The binder covers a surface of an Escherichia coli FaeA/PapI family transcriptional regulator that runs from the end of a helix, across a loop, and onto neighbouring strands. Aromatic and aliphatic side chains lie there among lysines, glutamates and an arginine. The binder is a nanobody (VHH) of 122 residues, numbered sequentially along its chain. All structures and binding effects here are model predictions, not experimental findings.

Target sequence: MNKNIAENIISFMEGQKKSAGRTFFSSREIAGAISLTVHQVRTGLEMLQAAGVVEKVKVRGENAWRWYLF

Starting design: QVQLVESGGGLVQAGASLRLSCAASGSTSTYRILFMGWYRQAPGKQRELVAAIYSPRDTINYADSVKGRFTISRDRAKNMVYLQMNSLKPEDTAVYYCNFHTKLGFILDISWGQGTQVTVSS

The predicted pose of the binder on its target:
Amino acid sequence: MNKNIAENIISFMEGQKKSAGRTFFSSREIAGAISLTVHQVRTGLEMLQAAGVVEKVKVRGENAWRWYLF
Amino acid sequence: QVQLVESGGGLVQAGASLRLSCAASGSTSTYRILFMGWYRQAPGKQRELVAAIYSPRDTINYADSVKGRFTISRDRAKNMVYLQMNSLKPEDTAVYYCNFHTKLGFILDISWGQGTQVTVSS
């Protein structure tokens, strides 16, 4: 279910925030870490954004989107 | 862009205290501040997170090695962030960097200060 994908995404991101202070991530990095496709991860991230948990951002000077964890 | 200037570093003996300050300046009236943090880097080591405040709820995270000894705080009106460092150990010797994440629209800016040296002698 998409709910389980979203939970796996949050578990990875919160773990990285706790251990390394990380707050933004690429969907490709997340997909590799939790063994899902980039498309599945992006779908999960869009649901999390609608829920106010993450926000899509672009880091100044980079030509790629990232997902910021609040 | 926000400009960050650290101060308060120095040479102290083990067991001493220091208070680091980080002053944010520049065109700040339109930015959302998402993250205010202190990192440190010792020679030959990777930069590591020491303490952070995450907006908007101002939740706080500390590296395990500094819990109970260091305290991060902020002054919202002055855009200042502080690191109170108590019971300093030689292992705390490093350059300490202030780091802010600010957002305007969808653009995330990541700003670093120049660093302030903290040296703790045994």

At the outset, the binder's CDR3 pairs its backbone with target K58 and R60, while CDR1 and CDR2 reach target K17, T23, E55, Y68 and F70. Every edit is made to the binder's running best.

## Trial 1: D109N

Would the D109N variant bind better or worse than the starting design? Neither; it is predicted to be about the same. In CDR3, D109 lies against target R60 and forms a salt bridge with it. Neutral asparagine offers a hydrogen bond instead, so the charge appears dispensable. D109 stays.

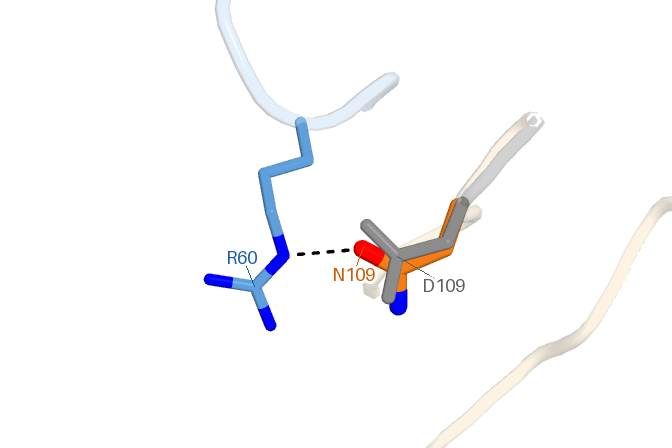
D109N beside target R60, with the old side chain gray, the new one orange and the target blue. Here and below, any dashes link polar atoms that lie close in one sampled model; some don't hold up in repeat predictions, and the text doesn't count them.

## Trial 2: L108W

Does L108W improve affinity for the target? No, predicted affinity drops sharply. CDR3's L108 nestles among target F24, V57, V59 and Y68, with backbone hydrogen bonds to K58 and R60. Tryptophan keeps all of these, but binder H101 loses its hydrogen bond and packing with target Y68. New contacts from binder L34, P56 and N61 do not compensate. The large ring probably distorts the fit, and leucine stays.

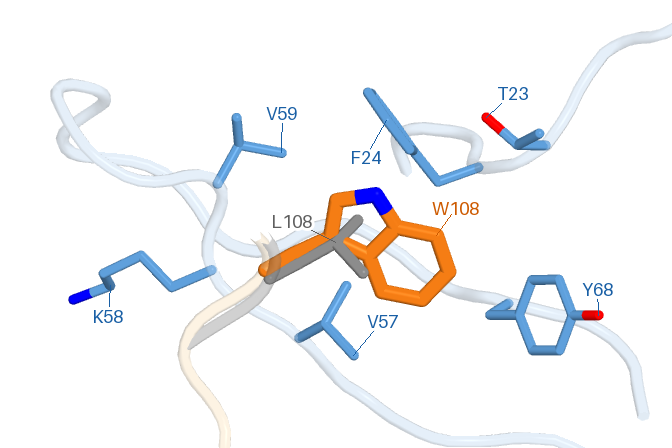
L108W among target F24, V57, V59 and Y68.

## Trial 3: I110V

Is the I110V version a better binder than the running best? Yes, it is predicted to be better. This CDR3 position rests on target F24 with either side chain. Valine is one carbon smaller and may settle more easily against the ring, though the contacts do not explain the gain. I110V is carried forward.

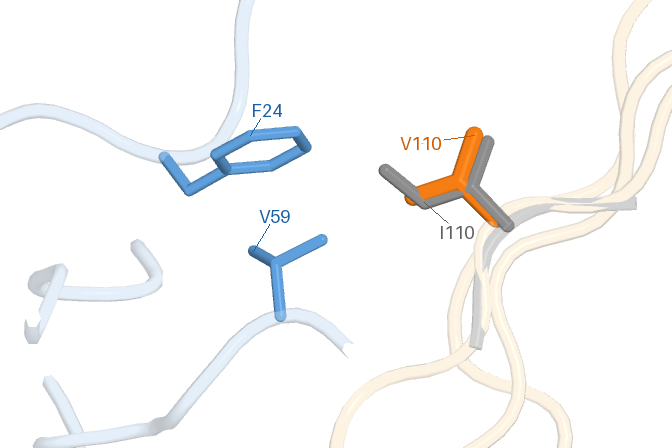
I110V with target F24 and V59.

## Trial 4: L108I

How does L108I compare with the running best? It is predicted to underperform. Isoleucine keeps the backbone bonds and touches target F24, V57 and V59, but misses Y68. Binder H101 also loses its hold on Y68, and binder K103 stops packing against target E55. Since isoleucine is leucine's size but branches nearer the backbone, shape seems to matter here. L108 remains.

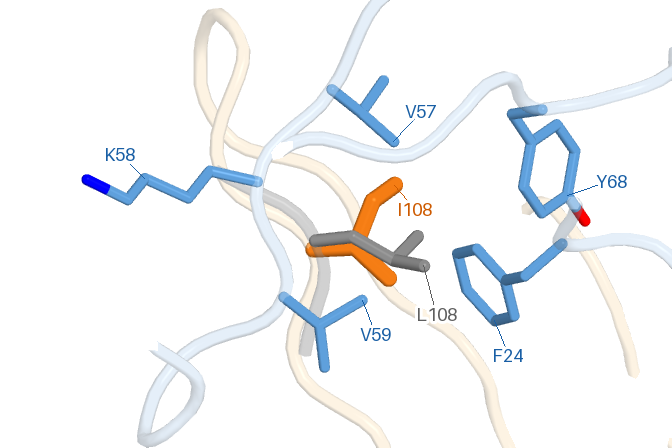
L108I with target F24, V57, V59 and Y68.

## Trial 5: F106Q

Does F106Q improve or worsen binding? Neither; it looks neutral in the prediction. CDR3's F106 lies against target K58 and W65 and makes a backbone hydrogen bond to K58. Glutamine gives up the K58 packing but retains the rest, suggesting that an aromatic ring is unnecessary. The edit is not kept.

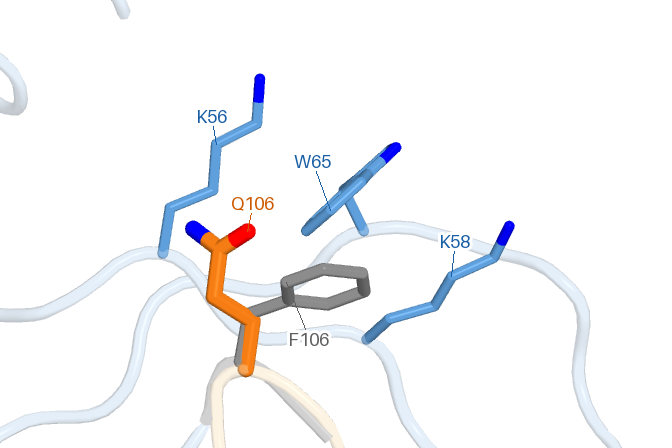
F106Q near target K56, K58 and W65.

## Trial 6: L108Y

Would the L108Y variant bind better or worse than the running best? Far worse, by prediction. Tyrosine reaches the same target residues as leucine, yet binder H101 loses its hydrogen bond to target Y68, L34 leaves target F70, and Y54 leaves target T23. Added packing by binder H101 and I107 does not make up for this. A rigid ring plausibly displaces the surrounding interface, so leucine is retained.

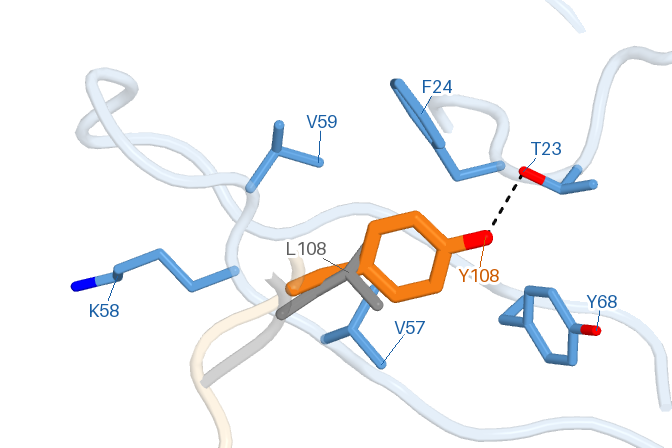
L108Y among target F24, V57, V59 and Y68.

## Trial 7: H101E

Does H101E improve affinity? Yes, predicted affinity improves. CDR3's H101 hydrogen-bonds to target T23 and Y68 and leans on F24 and Y68. Glutamate keeps both hydrogen bonds while packing against T23 and F24. Threonine and tyrosine carry hydroxyl groups, and a carboxylate may be the better acceptor for them. H101E joins I110V in the running best.

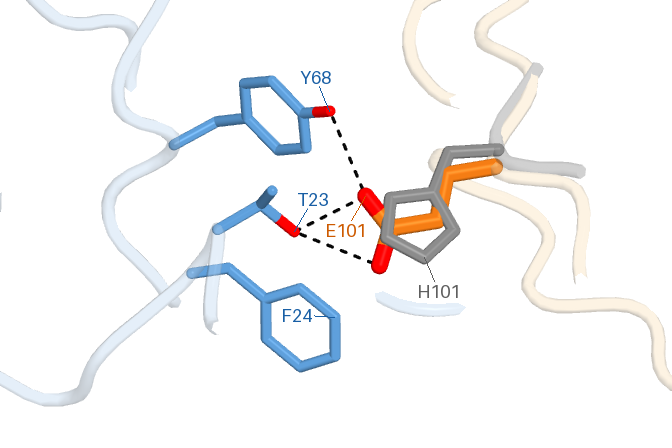
H101E with target T23, F24 and Y68.

## Trial 8: F35Y

Is the F35Y version a better binder than the running best? No, the two are predicted to be on par. Either ring at this CDR1 position sits against target T23, and tyrosine's hydroxyl finds no new partner on the target. F35 stays.

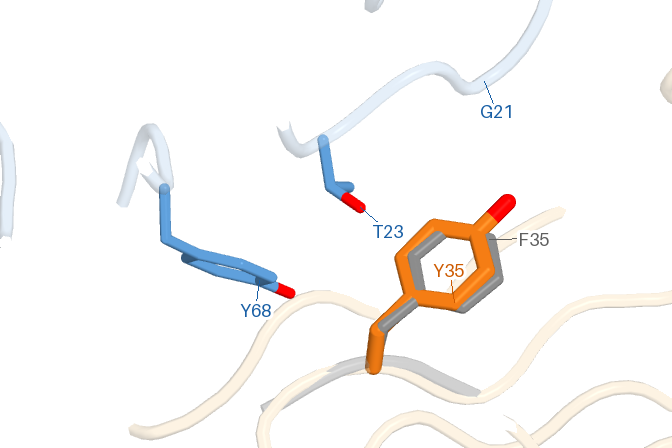
F35Y near target G21, T23 and Y68.

## Trial 9: L108Y

How does L108Y fare now that the running best carries E101? It is predicted to underperform by a wide margin. Tyrosine gains a hydrogen bond to target E55 but loses V59. Binder L34 and Y54 again part from target F70 and T23, while framework contacts shift along target K18 to G21. The added polar bond apparently cannot repay a poor fit, and L108 is kept.

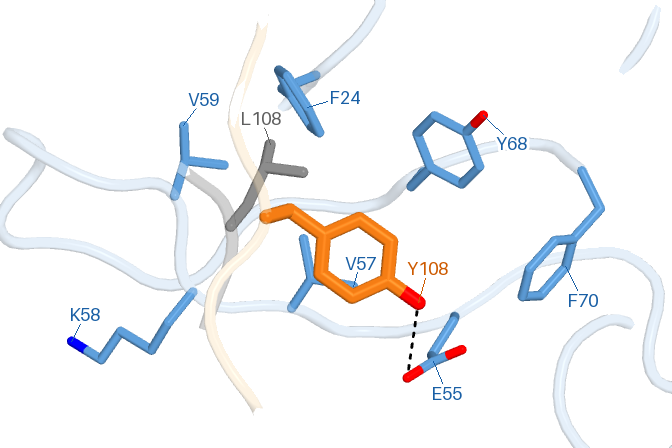
L108Y with target F24, E55, V57, V59 and Y68.

## Trial 10: K103T

Does K103T improve or worsen binding? Neither; the predicted effect is neutral. CDR3's K103 forms a salt bridge with target E55, whereas the shorter threonine makes no lasting contact. The bridge seems to contribute little, perhaps because water competes for both charges. K103 remains.

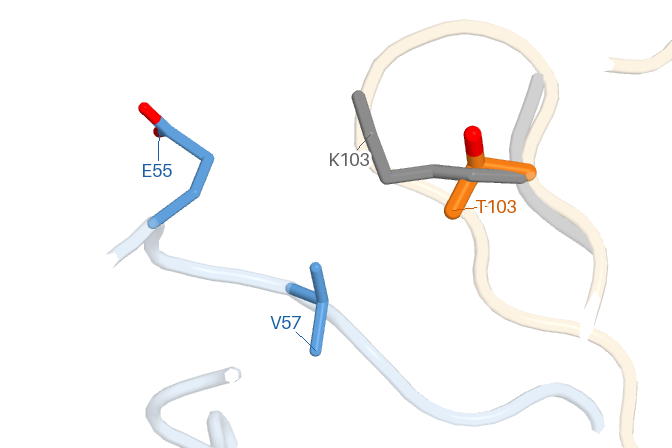
K103T near target E55 and V57.

## Trial 11: F106R

Would the F106R variant bind better or worse than the running best? Neither; the model puts them about level. Arginine loses phenylalanine's packing against target K58 and W65, leaving only the backbone hydrogen bond to K58. That bond, which needs no particular side chain, may be this position's main contribution. F106 stays.

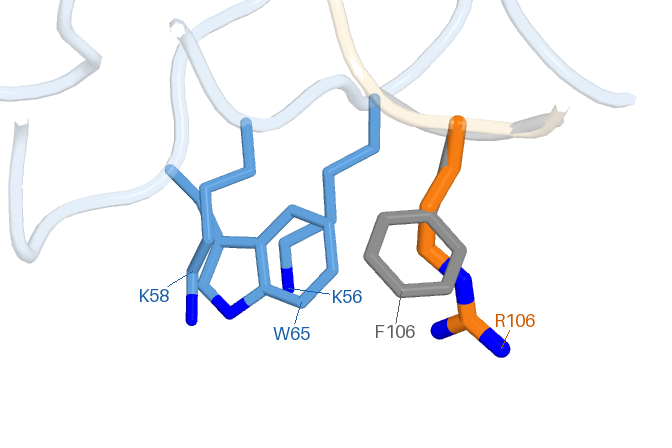
F106R near target K56, K58 and W65.

## Trial 12: D109Q

Does D109Q improve affinity? No, predicted affinity is steady. Glutamine only grazes target R60, where aspartate had a salt bridge, and binder Q1 comes to rest against that arginine. As with asparagine, removing the charge has little apparent cost. The running best is unchanged.

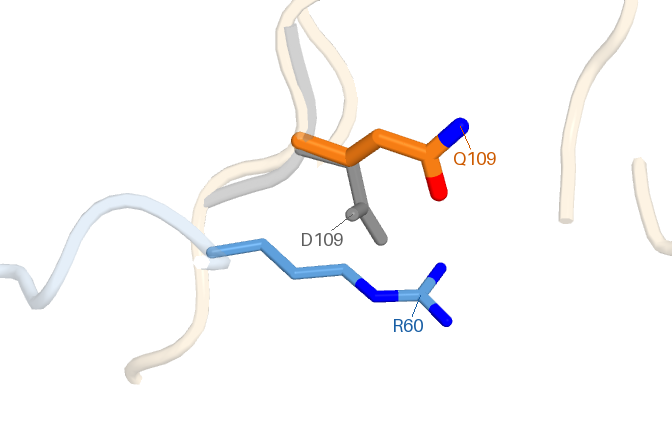
D109Q beside target R60.

## Trial 13: L108V

Is the L108V version a better binder than the running best? No, it is predicted to be much poorer. Valine retains the backbone bonds and touches target F24 and V57, but falls short of V59 and Y68. Binder N61 picks up a contact with target K18 without rescuing the design. A smaller side chain probably leaves the hydrophobic site underfilled, and L108 stays.

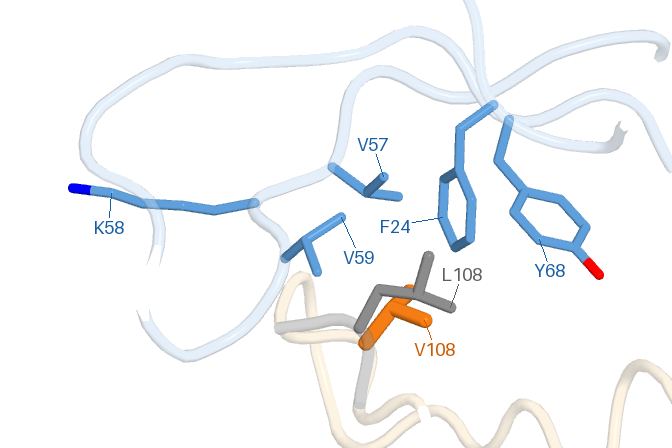
L108V with target F24, V57, V59 and Y68.

## Trial 14: F106M

How does F106M compare with the running best? It is predicted to match it. Like glutamine, methionine keeps the backbone bond to target K58 and the contact with W65, but loses the K58 packing. Aromatic, polar, charged and aliphatic residues all seem acceptable here. F106 is retained.

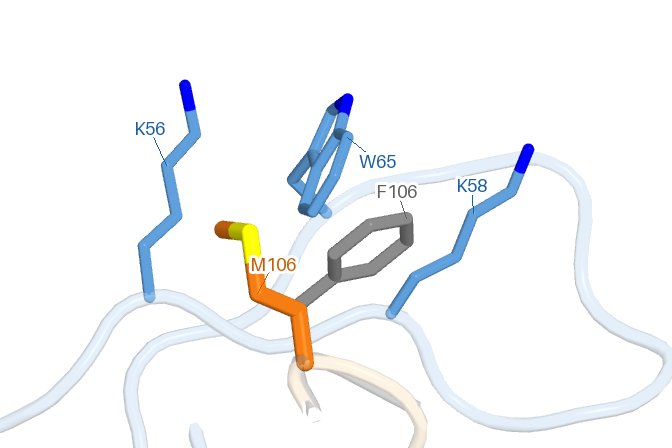
F106M near target K56, K58 and W65.

## Trial 15: D109G

Does D109G improve or worsen binding? Neither, according to the model. Glycine has no side chain to pair with target R60 and makes no persistent target contact. This is the clearest sign that the aspartate's salt bridge adds little. The edit is set aside.

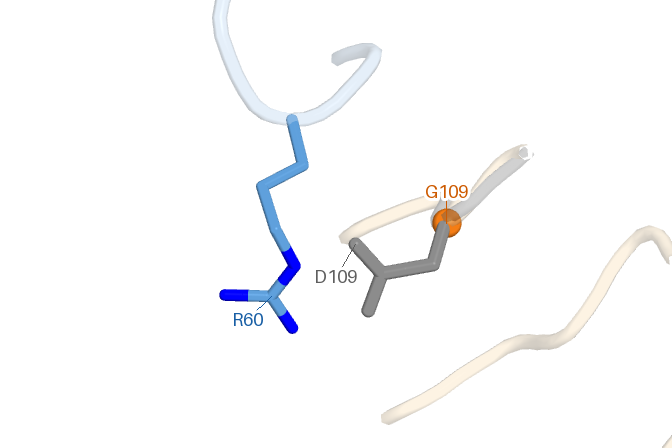
D109G beside target R60.

## Trial 16: L108H

Would the L108H variant bind better or worse than the running best? It is predicted to be far worse. The model cannot place this variant on the target with confidence, so there are no new contacts to compare with leucine's. A polar ring is presumably ill suited to the hydrophobic surroundings of target F24, V57, V59 and Y68. Leucine stays.

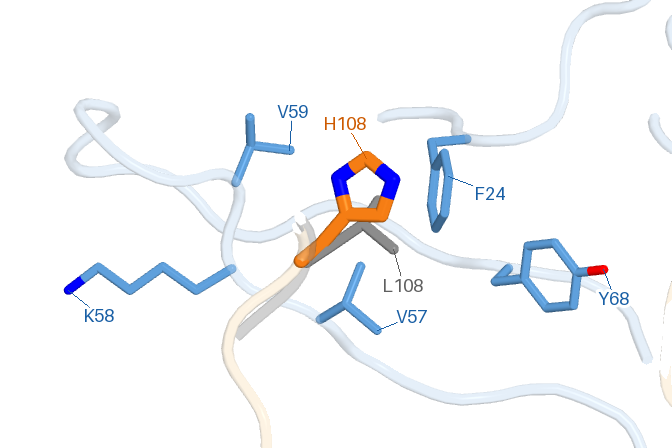
L108H with target F24, V57, V59 and Y68.

## Trial 17: Y54D

Does Y54D improve affinity? Yes, predicted affinity rises. CDR2's Y54 rests on target K17 and T23 and hydrogen-bonds to the K17 backbone. Aspartate trades these contacts for a salt bridge with K17. Binder F35 also gains packing against target K17 and G21, and binder R57 forms a salt bridge with target E14. A small acid likely complements the lysine while letting its neighbours approach the helix. Y54D is carried forward.

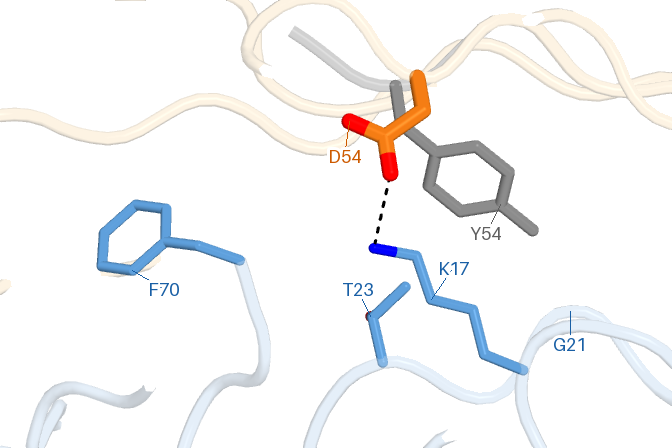
Y54D with target K17, G21, T23 and F70.

## Trial 18: L34M

Is the L34M version a better binder than the running best? No, they are on par in the prediction. At this CDR1 position, leucine and methionine both lie against target Y68 and F70. Either hydrophobic chain appears adequate for covering those rings, and L34 stays.

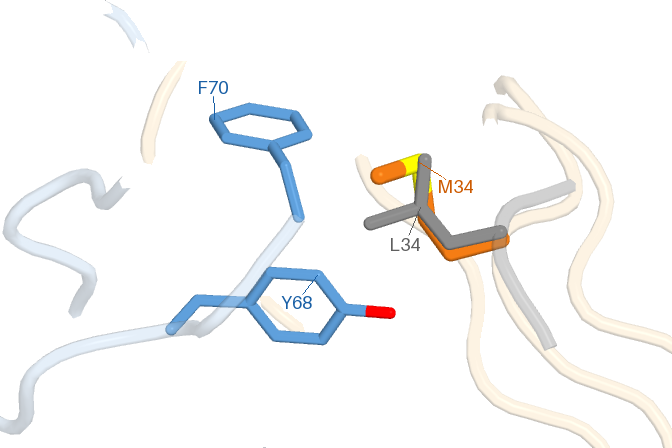
L34M against target Y68 and F70.

## Trial 19: R57S

How does R57S compare with the running best? It is predicted to perform about equally. CDR2's R57 forms a salt bridge with target E14, touches F70 and hydrogen-bonds to its backbone, but also sits near the like charge of target K17. Serine makes no stable contact, so lost attraction and relieved repulsion may cancel. This also suggests that the E14 bridge is not the source of Y54D's benefit. R57 stays.

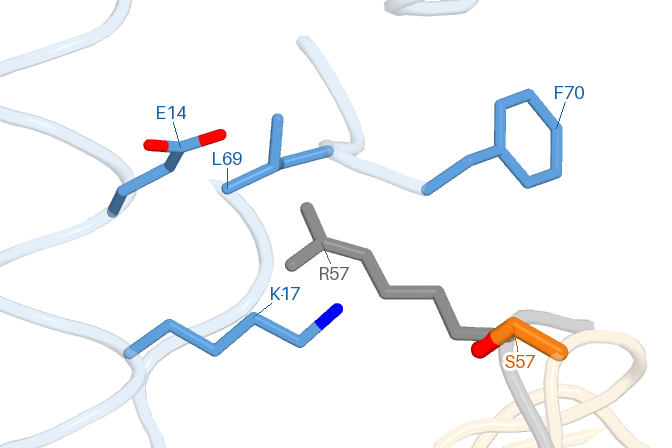
R57S near target E14, K17 and F70.

## What the target asks of a binder

The overall best carries Y54D + H101E + I110V. It is predicted to bind far better than the starting design, with a confidently modelled interface.

Final design: QVQLVESGGGLVQAGASLRLSCAASGSTSTYRILFMGWYRQAPGKQRELVAAIDSPRDTINYADSVKGRFTISRDRAKNMVYLQMNSLKPEDTAVYYCNFETKLGFILDVSWGQGTQVTVSS

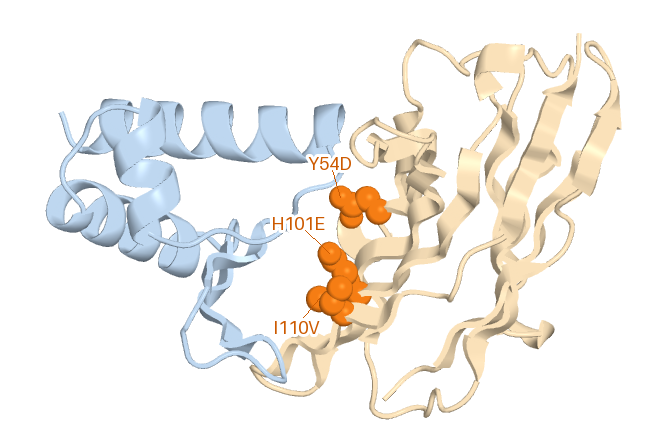
The final complex, with the target pale blue, the binder pale orange and the side chains that differ from the start as orange spheres.

Above all, the predictions favor leucine at binder position 108, fitted among target F24, V57, V59 and Y68, with its backbone paired to K58 and R60. Larger rings, a polar ring and side chains branched near the backbone all lower predicted binding, even when the backbone bonds survive.

Around that anchor, the predictions favor glutamate at binder 101 for target T23 and Y68, aspartate at 54 for target K17, and valine over isoleucine at 110 against target F24. Binder 34 accepts leucine or methionine over target Y68 and F70, and 35 accepts either phenylalanine or tyrosine against target T23.

Binder 57, 103, 106 and 109 tolerate every replacement tried, although each was changed alone. Their salt bridges and side-chain packing seem individually expendable, so a contact's presence is weak evidence of its worth. The predictions favor matching the target's lysine and hydroxyl groups at 54 and 101, while avoiding any change to the shape that fills the hydrophobic site at 108.